# Designing a nanobody against a Lokiarchaeota CRISPR-associated protein

The surface this binder covers has two characters. One part is helical and largely greasy, lined with alanine, leucine and tyrosine. Beside it runs a strand whose backbone can pair with a binder loop, and polar loops and arginines lie around them. The target is a CRISPR-associated protein from Candidatus Lokiarchaeota archaeon, and the sequence shown may be only one domain of it. The binder is a nanobody. Nothing here is measured: the structures are predicted, and a computational model scores those predicted interfaces to estimate each change in binding.

Target sequence: MKIEITFTEPLLGTLSGNKEIAEDFIISKHPEGQSEEESEMHPDEELEGSSTIFARDGDKLMLWDYQFKGFFKEACEQMIYSGTMTQEELKKYRLTPYLYKKTIDKQIFVNPRKIYLELPEGAKPEFIERPLRGQTMKGERICLARSESVPARTKLRIEVSCLNKNLEKFIVQWLAYGALLGMGQWRTSGCGRFSYRIKK

Starting nanobody: QVQLQESGGGLVQAGGSLRLSCAASAARSSLELMGWYRQAPGKERAAAAAASSGGSTFAADSVKGRFTISRDNAKNTVYLQMNSLKPEDTAVYYCAALRGGYESTEYWGQGTQVTVSS

Backbone model:
């Protein structure tokens, strides 16, 4: 299956430039003065080191094939926990809660491995900051997360192969999930939605 | 050409309930997803809830437990039951539909205003 994706909203990068530190430092700079573990950090300097970004091949922005497999696993999880497929159907396709990740890994192949992002003419990636709300044992926390973004109308092309051709209907369903709900970070804020076209 | 007709918006007191409906005309059973987006004043449009033709449902964390989406495939109609409404639910609610298959096509309604007074 050859798939063309056009983002209808900005897509945010998901690879950590320093993700483990970013979560700790951004949470510790909570505006409400919640507990701080890294209060002596300089947020502006650490923010650049703590942001999420796109992968690169030289100057070209890209996604890795496994990021697309990760998207399919997330969409499949939503399908499973929606409760609309019977246990017999899930077992038939080996898409049960226990098996679906292995099934996707073993039977679904995304090519190329380096998936270049085709930005609109004259566009450049930008960093954006957004409040990140998390629930902790101490209640809701708000921090600033920083992500590299590419604008709407950015395109990419992949080819998806299924060893079990009966899984192709689920690829279509999972793409439809992403078209409505998006891929990348902060999808519930309207990021990473796309239109798609599948060619045989 | 698919057209979406929204109904059920209006003014309601905080804590009240409202039911939105959206019927797709000229649609066949090929509408993979139908759902609701909302846009509050000064904010970006965001997904509220969606339902697939197979019965899968999705809801944003901000509305889980309060909003229930349901779908009647025979009528190509999606419903949003909104309970325990809060002033922050005040927004224009847009019906959206996706014709899936080998090419995605998005359809959008005109929007219906929901206003929750305190």
């Amino acid at each position: 299956m050859k798939i063309e994706i056009t983002f209808t909203e900005p897509l945010l990068g998901t690879l950590s430039g320093n993700k483990e530190i970013a979560e700790d430092f951004i949470i510790s700079k909570h505006p409400e003065g919640q507990s701080e573990e890294e209060s002596e950090m300089h947020p502006d300097e650490e923010l650049e080191g703590s942001s999420t970004i796109f992968a690169r091949d030289g100057d070209k922005l890209m996604l890795w094939d496994y990021q697309f497999k990760g998207f399919f696993k997330e969409a499949c999880e939503q399908m499973i926990y929606s409760g609309t497929m019977t246990q017999e159907e899930l077992k038939k396709y080996r898409l049960t809660p226990y098996l679906y990740k292995k099934t996707i890994d073993k039977q679904i192949f995304v090519n190329p491995r380096k998936i270049y992002l085709e930005l609109p003419e004259g566009a450049k990636p930008e960093f954006i900051e957004r409040p990140l709300r998390g629930q902790t044992m101490k209640g809701e926390r708000i921090c600033l997360a920083r992500s590299e973004s590419v604008p709407a109308r950015t395109k990419l092309r992949i080819e998806v192969s299924c060893l079990n051709k009966n899984l192709e209907k689920f690829i279509v369903q999972w793409l439809a999930y992403g078209a409505l709900l998006g891929m990348g970070q902060w999808r519930t804020s309207g990021c990473g939605r796309f239109s798609y076209r599948i060619k045989k | 050409q698919v057209q979406l007709q929204e109904s059920g918006g209006g003014l309601v007191q905080a804590g009240g309930s409202l039911r939105l409906s959206c019927a797709a005309s000229a649609a066949r059973s090929s509408l993979e997803l139908m759902g609701w987006y909302r846009q509050a004043p000064g904010k970006e449009r965001a997904a509220a809830a969606a339902a697939s033709s197979g019965g899968s449902t999705f809801a944003a964390d901000s509305v889980k437990g309060r909003f229930t989406i349901s779908r009647d495939n025979a009528k190509n109609t999606v419903y949003l039951q909104m309970n325990s409404l809060k002033p922050e639910d005040t927004a224009v609610y847009y019906c959206a539909a996706l014709r899936g298959g080998y090419e995605s096509t998005e359809y959008w309604g005109q929007g219906t205003q929901v206003t929750v007074s305190s």

Residues are numbered sequentially along each chain.

In the starting design, CDR1 places Leu33 against the target's Leu180 and Glu32 against its Ala176. In CDR2, Ser56 hydrogen-bonds to target Ser82 and Thr84, and Phe58 lies on Leu181. In CDR3, Leu98 meets Ala176 and Ala179, Tyr102 and Ser104 pair backbone to backbone with Ile198 and Tyr196, and Glu106 forms a salt bridge with Arg193. Each mutant below is built from the working design, and replaces it only if predicted to bind better.

## Leu33 to Ile, Gly55 to Leu, Ser104 to Pro

The mutant with Leu33 to Ile, Gly55 to Leu and Ser104 to Pro is less likely to bind, by the model, so the working design stays. Leu33 sits on target Leu180, Gly55 grazes Thr84, and Ser104 bonds to Tyr196 through both backbone and side chain. The mutant's own placement is too uncertain to read. Proline has no hydroxyl, so the side-chain bond is probably lost.

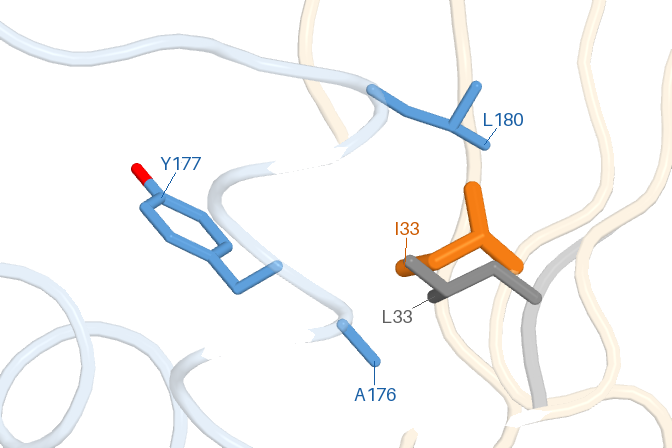
Close-up of Leu33 to Ile, with the old side chain gray, the new one orange, and target Ala176, Tyr177 and Leu180 blue. Dashes in these pictures mark polar contacts in a single prediction; the text follows the consensus of the predictions, so the two can differ.

## Ser56 to Val, Tyr102 to Val, Ser104 to Asn

Combining Ser56 to Val, Tyr102 to Val and Ser104 to Asn is predicted to impair binding, and the working design is kept. Ser56 hydrogen-bonds to target Ser82 and Thr84, Tyr102 covers Ile198, and Ser104 holds Tyr196. No dependable pose shows what replaces these contacts. Valine cannot hydrogen-bond through its side chain, which may cost the links at position 56.

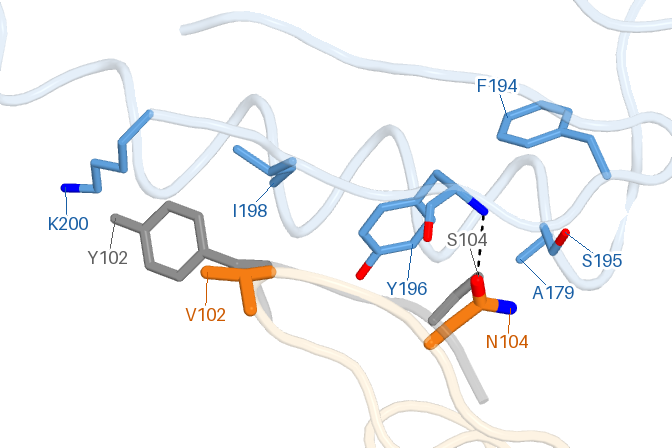
Close-up of Ser104 to Asn and Tyr102 to Val, with target Ala179, Phe194, Ser195, Tyr196, Ile198 and Lys200.

## Leu33 to Ala, Ala50 to Thr

With Leu33 to Ala and Ala50 to Thr, computed binding goes down, and the mutant is dropped. Both binder residues face target Leu180, Leu33 firmly and Ala50 only lightly. The mutant's interface is not reliably modelled, but alanine is much smaller than leucine and likely covers less of that greasy patch.

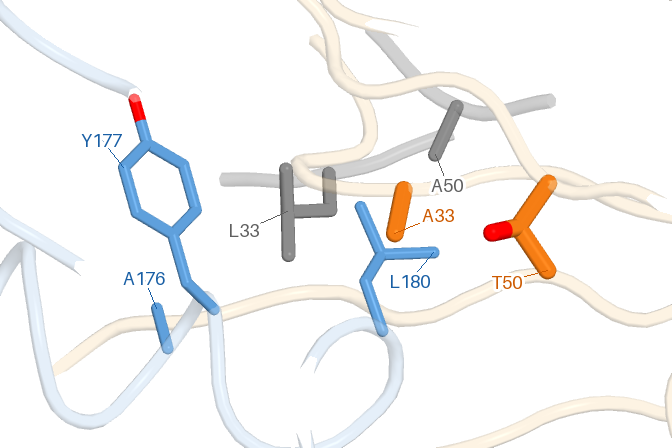
Close-up of Leu33 to Ala and Ala50 to Thr, with target Ala176, Tyr177 and Leu180.

## Gly54 to Ser, Phe58 to Tyr, Tyr102 to Asp

For Gly54 to Ser, Phe58 to Tyr and Tyr102 to Asp together, the predicted effect is negative, and the working design stands. Gly54 brushes target Thr84, Phe58 rests on Leu181, and Tyr102 lies on Ile198 while pairing with its backbone. Aspartate is charged and would be a poor greasy partner for Ile198, a possible cost. The mutant's pose is too unsure to test that.

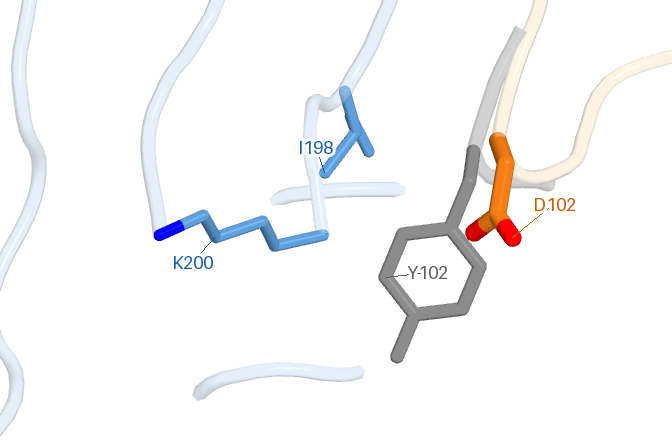
Close-up of Tyr102 to Asp, with target Ile198 and Lys200.

## Gly55 to Lys, Leu98 to Ile, Ser104 to Asn

The mutant carrying Gly55 to Lys, Leu98 to Ile and Ser104 to Asn is predicted to bind less well, so nothing is carried forward. Leu98 fits against target Ala176 and Ala179, while Ser104 grips Tyr196. Asparagine can still hydrogen-bond, but it is bulkier than serine and may disturb that close contact. The new contacts cannot be read with confidence.

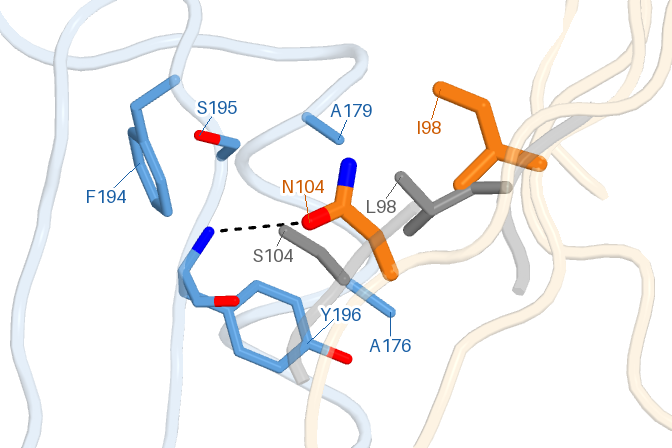
Close-up of Ser104 to Asn and Leu98 to Ile, with target Ala176, Ala179, Phe194, Ser195 and Tyr196.

## Leu33 to Asn, Ala50 to Phe, Phe58 to Ser

Leu33 to Asn, Ala50 to Phe and Phe58 to Ser make a mutant that is less likely to bind, by the model; the working design remains. Leu33 and Phe58 cover target Leu180 and Leu181, with Ala50 just touching Leu180. Two of the three mutations put polar side chains where greasy ones faced leucines, a likely mismatch, though no trustworthy pose confirms it.

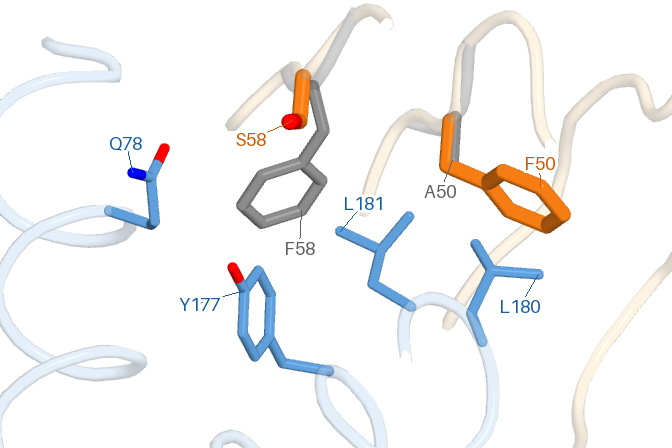
Close-up of Phe58 to Ser and Ala50 to Phe, the mutant laid onto the earlier design's pose, with target Gln78, Tyr177, Leu180 and Leu181.

## Ser30 to Ile, Ser56 to Leu, Phe58 to Tyr

Ser30 to Ile, Ser56 to Leu and Phe58 to Tyr leave computed binding about level, so the working design is unchanged. The binder shifts on the target. Position 56 trades its hydrogen bonds to Ser82 and Thr84 for contact with Gln78 and Leu180, and position 58 moves from Leu181 to Thr188 and Arg193. Tyr37 loses its bond to the backbone of Leu180, and Ile30 finds no steady partner. New greasy contact from Leu56 may offset the lost hydrogen bonds.

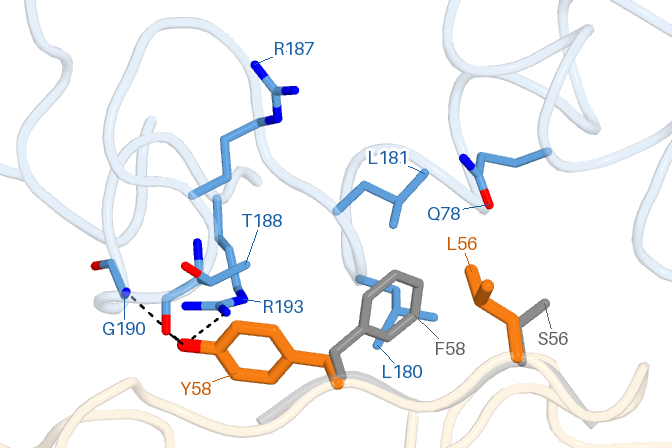
Close-up of Phe58 to Tyr and Ser56 to Leu, the old binder laid onto the new pose, with target Gln78, Leu180, Leu181, Arg187, Thr188, Gly190 and Arg193.

## Leu33 to Met, Ser56 to Leu, Tyr102 to Asp

The mutant with Leu33 to Met, Ser56 to Leu and Tyr102 to Asp is predicted to improve binding by a large margin, and becomes the working design. Met33 touches target Ala176 as well as Leu180. Leu56 gives up the bonds to Ser82 and Thr84 but lies against Gln78, Met79, Ser82 and Tyr177. Asp102 loses its side-chain contact with Ile198 yet keeps the backbone pairing. Elsewhere, Ala47 gains a backbone pairing with Thr188, while Tyr37 leaves Leu180. The broader greasy contact is a plausible cause, but the three mutations are not separated.

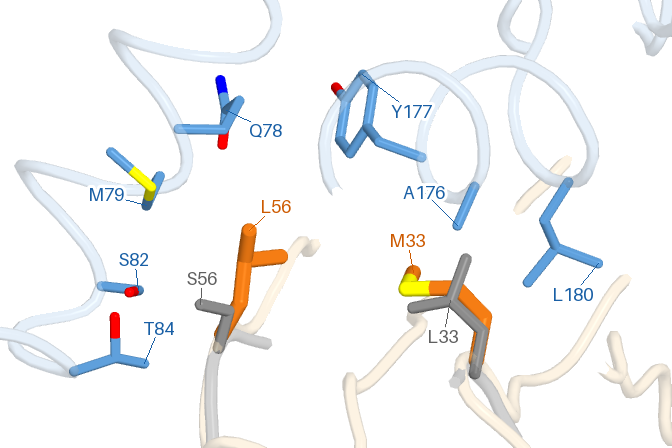
Close-up of Ser56 to Leu and Leu33 to Met, with target Gln78, Met79, Ser82, Thr84, Ala176, Tyr177 and Leu180.

## Ser52 to Phe, Thr57 to Ile, Glu106 to Thr

Computed binding goes down sharply with Ser52 to Phe, Thr57 to Ile and Glu106 to Thr, and the mutant is set aside. Phe52 reaches target Tyr177, where Ser52 touched nothing steadily. Against that, Glu32 and Met33 come off Ala176, Ala47 loses its pairing with Thr188, and the salt bridge from position 106 to Arg193 disappears. Threonine carries no charge to balance that arginine, probably part of the cost.

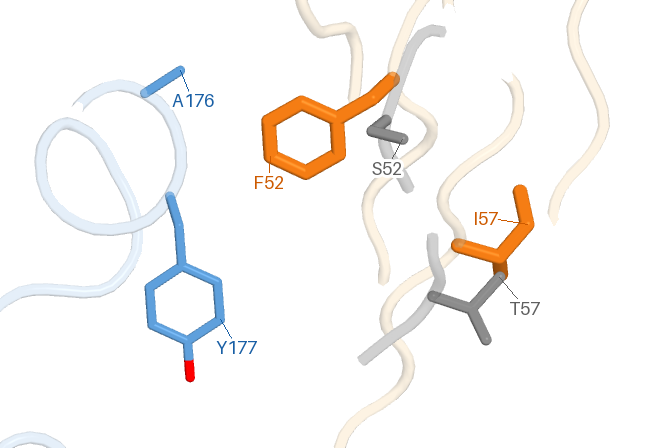
Close-up of Ser52 to Phe and Thr57 to Ile, with target Ala176 and Tyr177.

## Ser52 to Phe, Ser53 to Lys

Ser52 to Phe with Ser53 to Lys is far less likely to bind, by the model, and the working design holds. Phe52 meets target Ala176 and Tyr177, and Tyr37, Glu44 and Leu56 gain contacts with Leu180, Ser189 and Thr84. Glu32 and Met33 leave Ala176, and the pairing of Ala47 with Thr188 is lost. Lys53 has no steady partner. The bulky phenylalanine may displace its neighbors, though the mixed contacts do not explain so large a drop.

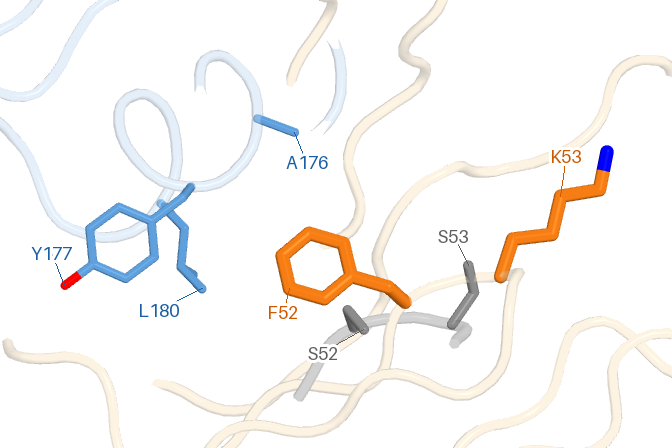
Close-up of Ser52 to Phe and Ser53 to Lys, with target Ala176, Tyr177 and Leu180.

## Ser52 to Phe, Gly54 to Ser, Phe58 to Tyr

The predicted effect of Ser52 to Phe, Gly54 to Ser and Phe58 to Tyr is negative, and the working design is retained. Phe52 lands on target Tyr177 and Leu180, Ser54 grazes Thr84 and Gln173, and Tyr58 keeps the contact with Leu181. Met33 leaves Ala176, Ala47 again loses Thr188, and Ala50 swaps Leu181 for Leu180. Added aromatic surface does not seem to repay these losses.

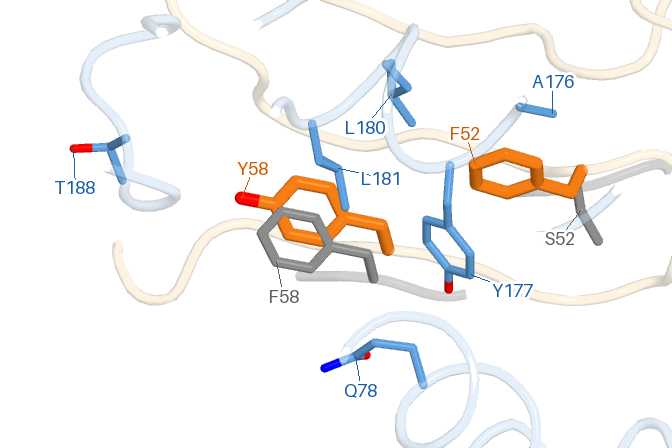
Close-up of Phe58 to Tyr and Ser52 to Phe, with target Gln78, Ala176, Tyr177, Leu180, Leu181 and Thr188.

## Leu56 to Arg, Gly101 to Ala

Leu56 to Arg and Gly101 to Ala are together predicted to impair binding severely, so neither is kept. Leu56 nestles among target Gln78, Met79, Ser82 and Tyr177, and the backbone of Gly101 hydrogen-bonds to Tyr196. A charged arginine is a likely misfit in the partly greasy setting around position 56. The mutant's contacts are not modelled dependably.

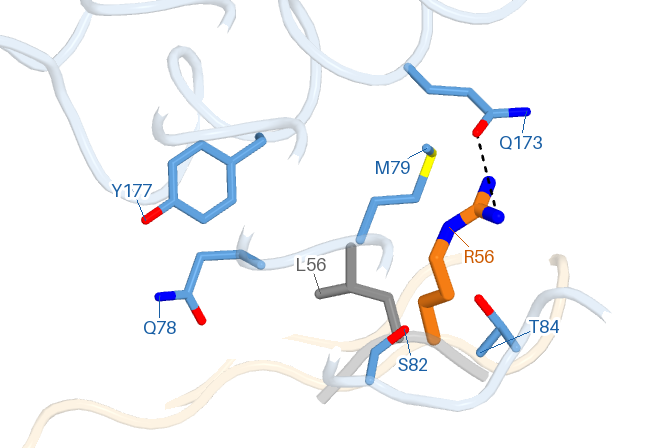
Close-up of Leu56 to Arg, with target Gln78, Met79, Ser82, Thr84, Gln173 and Tyr177.

## Ser52 to Phe, Phe58 to Tyr

By the model, the mutant with Ser52 to Phe and Phe58 to Tyr is much less likely to bind, and it is not adopted. Phe52 touches target Tyr177, and Tyr58 stays on Leu181. Yet Leu56 loses Tyr177, Ala50 loses Leu181, and Ala47 loses its pairing with Thr188. The large Phe52 may be taking space that Leu56 used on Tyr177.

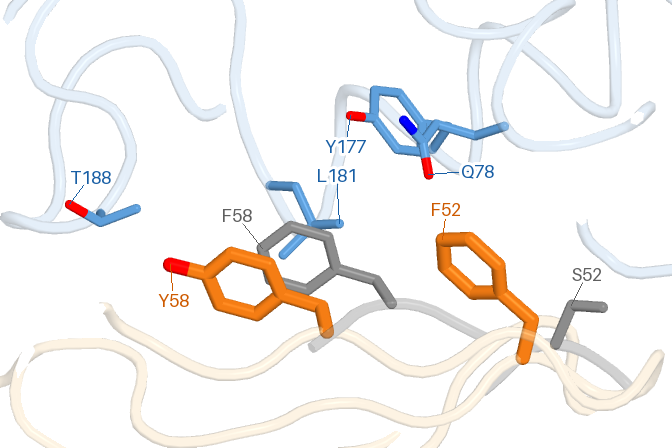
Close-up of Phe58 to Tyr and Ser52 to Phe, with target Gln78, Tyr177, Leu181 and Thr188.

## Leu56 to Gln, Leu98 to Arg, Gly101 to Ile

Introducing Leu56 to Gln, Leu98 to Arg and Gly101 to Ile sends computed binding far down, leaving the working design in place. Leu56 and Leu98 provide greasy contact, the latter against target Ala176 and Ala179, and Gly101 supplies a backbone bond to Tyr196. Polar or charged replacements at both leucines probably suit these surroundings poorly, but the mutant's pose is unreliable.

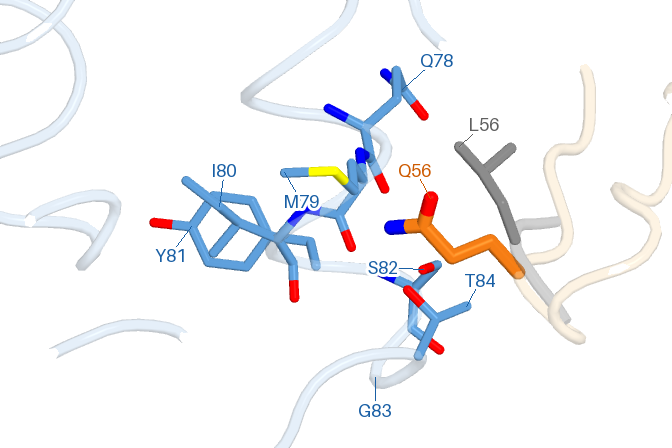
Close-up of Leu56 to Gln, the mutant laid onto the earlier design's pose, with target Gln78, Met79, Ile80, Tyr81, Ser82, Gly83 and Thr84.

## Ser52 to Phe, Gly54 to Ser

Ser52 to Phe plus Gly54 to Ser is predicted to weaken binding greatly, and the working design continues. Phe52 covers target Ala176 and Tyr177, Ser54 skims Gln173, and Tyr37 gains Leu180 and Arg193. Met33 leaves Ala176, Ala50 leaves Leu181, and Ala47 gives up Thr188. The gains look comparable to the losses, so the contacts alone do not account for the size of the drop.

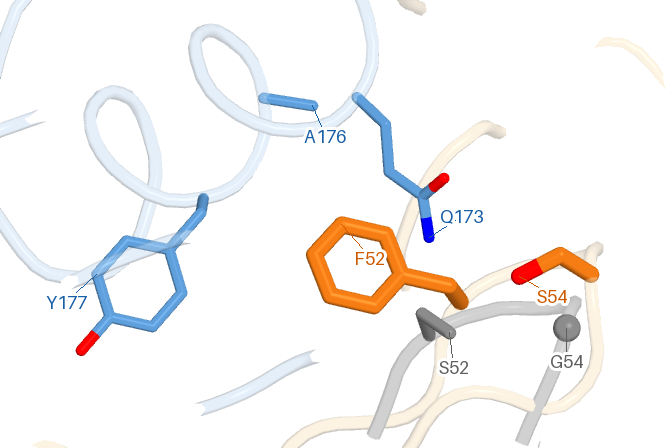
Close-up of Ser52 to Phe and Gly54 to Ser, with target Gln173, Ala176 and Tyr177.

## Glu32 to Met, Ala96 to Leu

The pair Glu32 to Met and Ala96 to Leu has a strongly negative predicted effect, and the working design is kept. Glu32 lies against target Ala176, and the small Ala96 only skirts Leu180. Leucine is larger than alanine and may crowd this part of the interface, though the mutant's placement is too uncertain to show it.

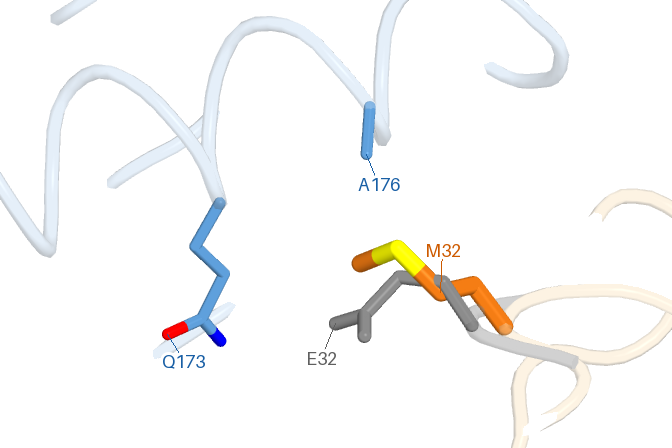
Close-up of Glu32 to Met, with target Gln173 and Ala176.

## Gly54 to Ser, Phe58 to Tyr

Gly54 to Ser and Phe58 to Tyr together are predicted to improve binding, and this mutant becomes the working design. Ser54 lightly touches target Gln173 as well as Thr84, Tyr58 stays on Leu181, and the backbone of Thr57 gains a hydrogen bond to Ser82. Tyrosine keeps the aromatic ring that suits Leu181, but the two mutations' shares cannot be told apart. Adding Phe52 to this same pair gave a predicted loss, which isolates Phe52 as harmful in this setting.

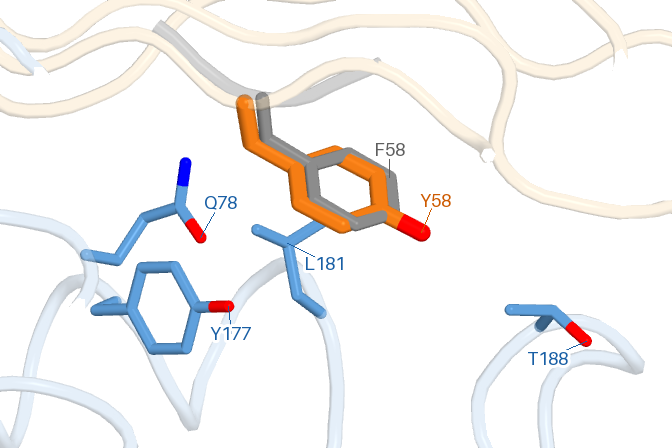
Close-up of Phe58 to Tyr, with target Gln78, Tyr177, Leu181 and Thr188.

## Glu32 to Ile, Ser54 to Thr

Glu32 to Ile with Ser54 to Thr is far less likely to bind, by the model, so the working design is not replaced. Glu32 rests on target Ala176, and Ser54 barely reaches Thr84 and Gln173. Isoleucine removes a negative charge, as methionine did at this position, but no listed contact shows that charge being used. The cause stays open.

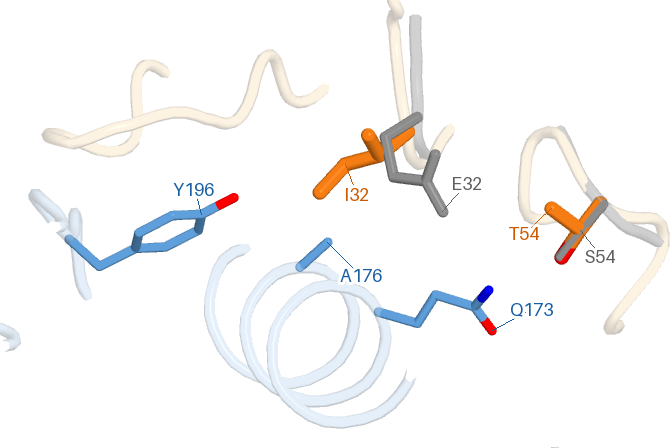
Close-up of Ser54 to Thr and Glu32 to Ile, the mutant laid onto the earlier design's pose, with target Gln173, Ala176 and Tyr196.

## The final design

The best design is the mutant that added Ser54 and Tyr58 to Met33, Leu56 and Asp102. It is predicted to bind far better than the starting nanobody, and its modelled interface is moderately confident.

Final nanobody: QVQLQESGGGLVQAGGSLRLSCAASAARSSLEMMGWYRQAPGKERAAAAAASSSGLTYAADSVKGRFTISRDNAKNTVYLQMNSLKPEDTAVYYCAALRGGDESTEYWGQGTQVTVSS

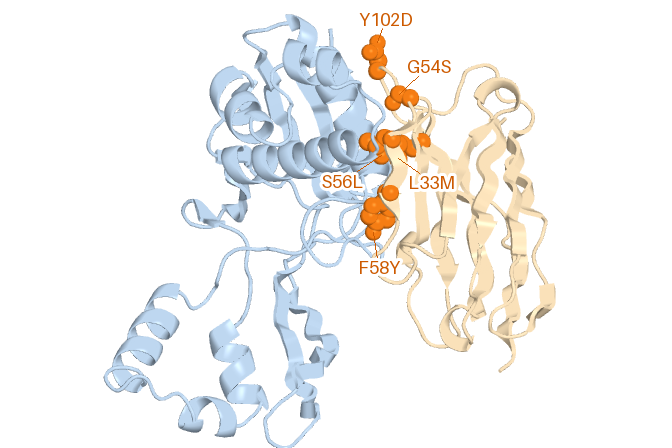
The whole final complex, target pale blue and binder pale orange, with the side chains that differ from the start as orange spheres.

## What this target wants from a binder

The predictions favor greasy side chains over the target's helices. Met33 covers Ala176, Tyr177 and Leu180; isoleucine, alanine and asparagine there appear only in mutants that lose, always with other mutations. Leu56 suits Gln78, Met79 and Tyr177, whereas arginine and glutamine accompany large predicted losses. Leu98 is best left alone, and position 58 favors an aromatic residue on Leu181.

Position 52 should stay small. Phenylalanine gains contacts there, yet every mutant carrying it is predicted to bind worse, and the Ala47 pairing with Thr188 vanishes each time.

Along the strand, backbone pairing matters most. Gly101, Asp102 and Ser104 hold Tyr196 and Ile198, and no replacement of Gly101 or Ser104 appears in a better mutant. Asp102 is tolerated in the final setting, though it also appeared in an early losing combination.

Near Arg193, an acid is the sensible partner: Glu106 forms a salt bridge, and its one replacement came with a large predicted loss, shared with Phe52. Glu44 similarly pairs with Arg130. Binder Arg45 sits close to Arg193 with like charge, so more positive charge there is best avoided. Glu32 also merits keeping, for reasons the contacts do not reveal.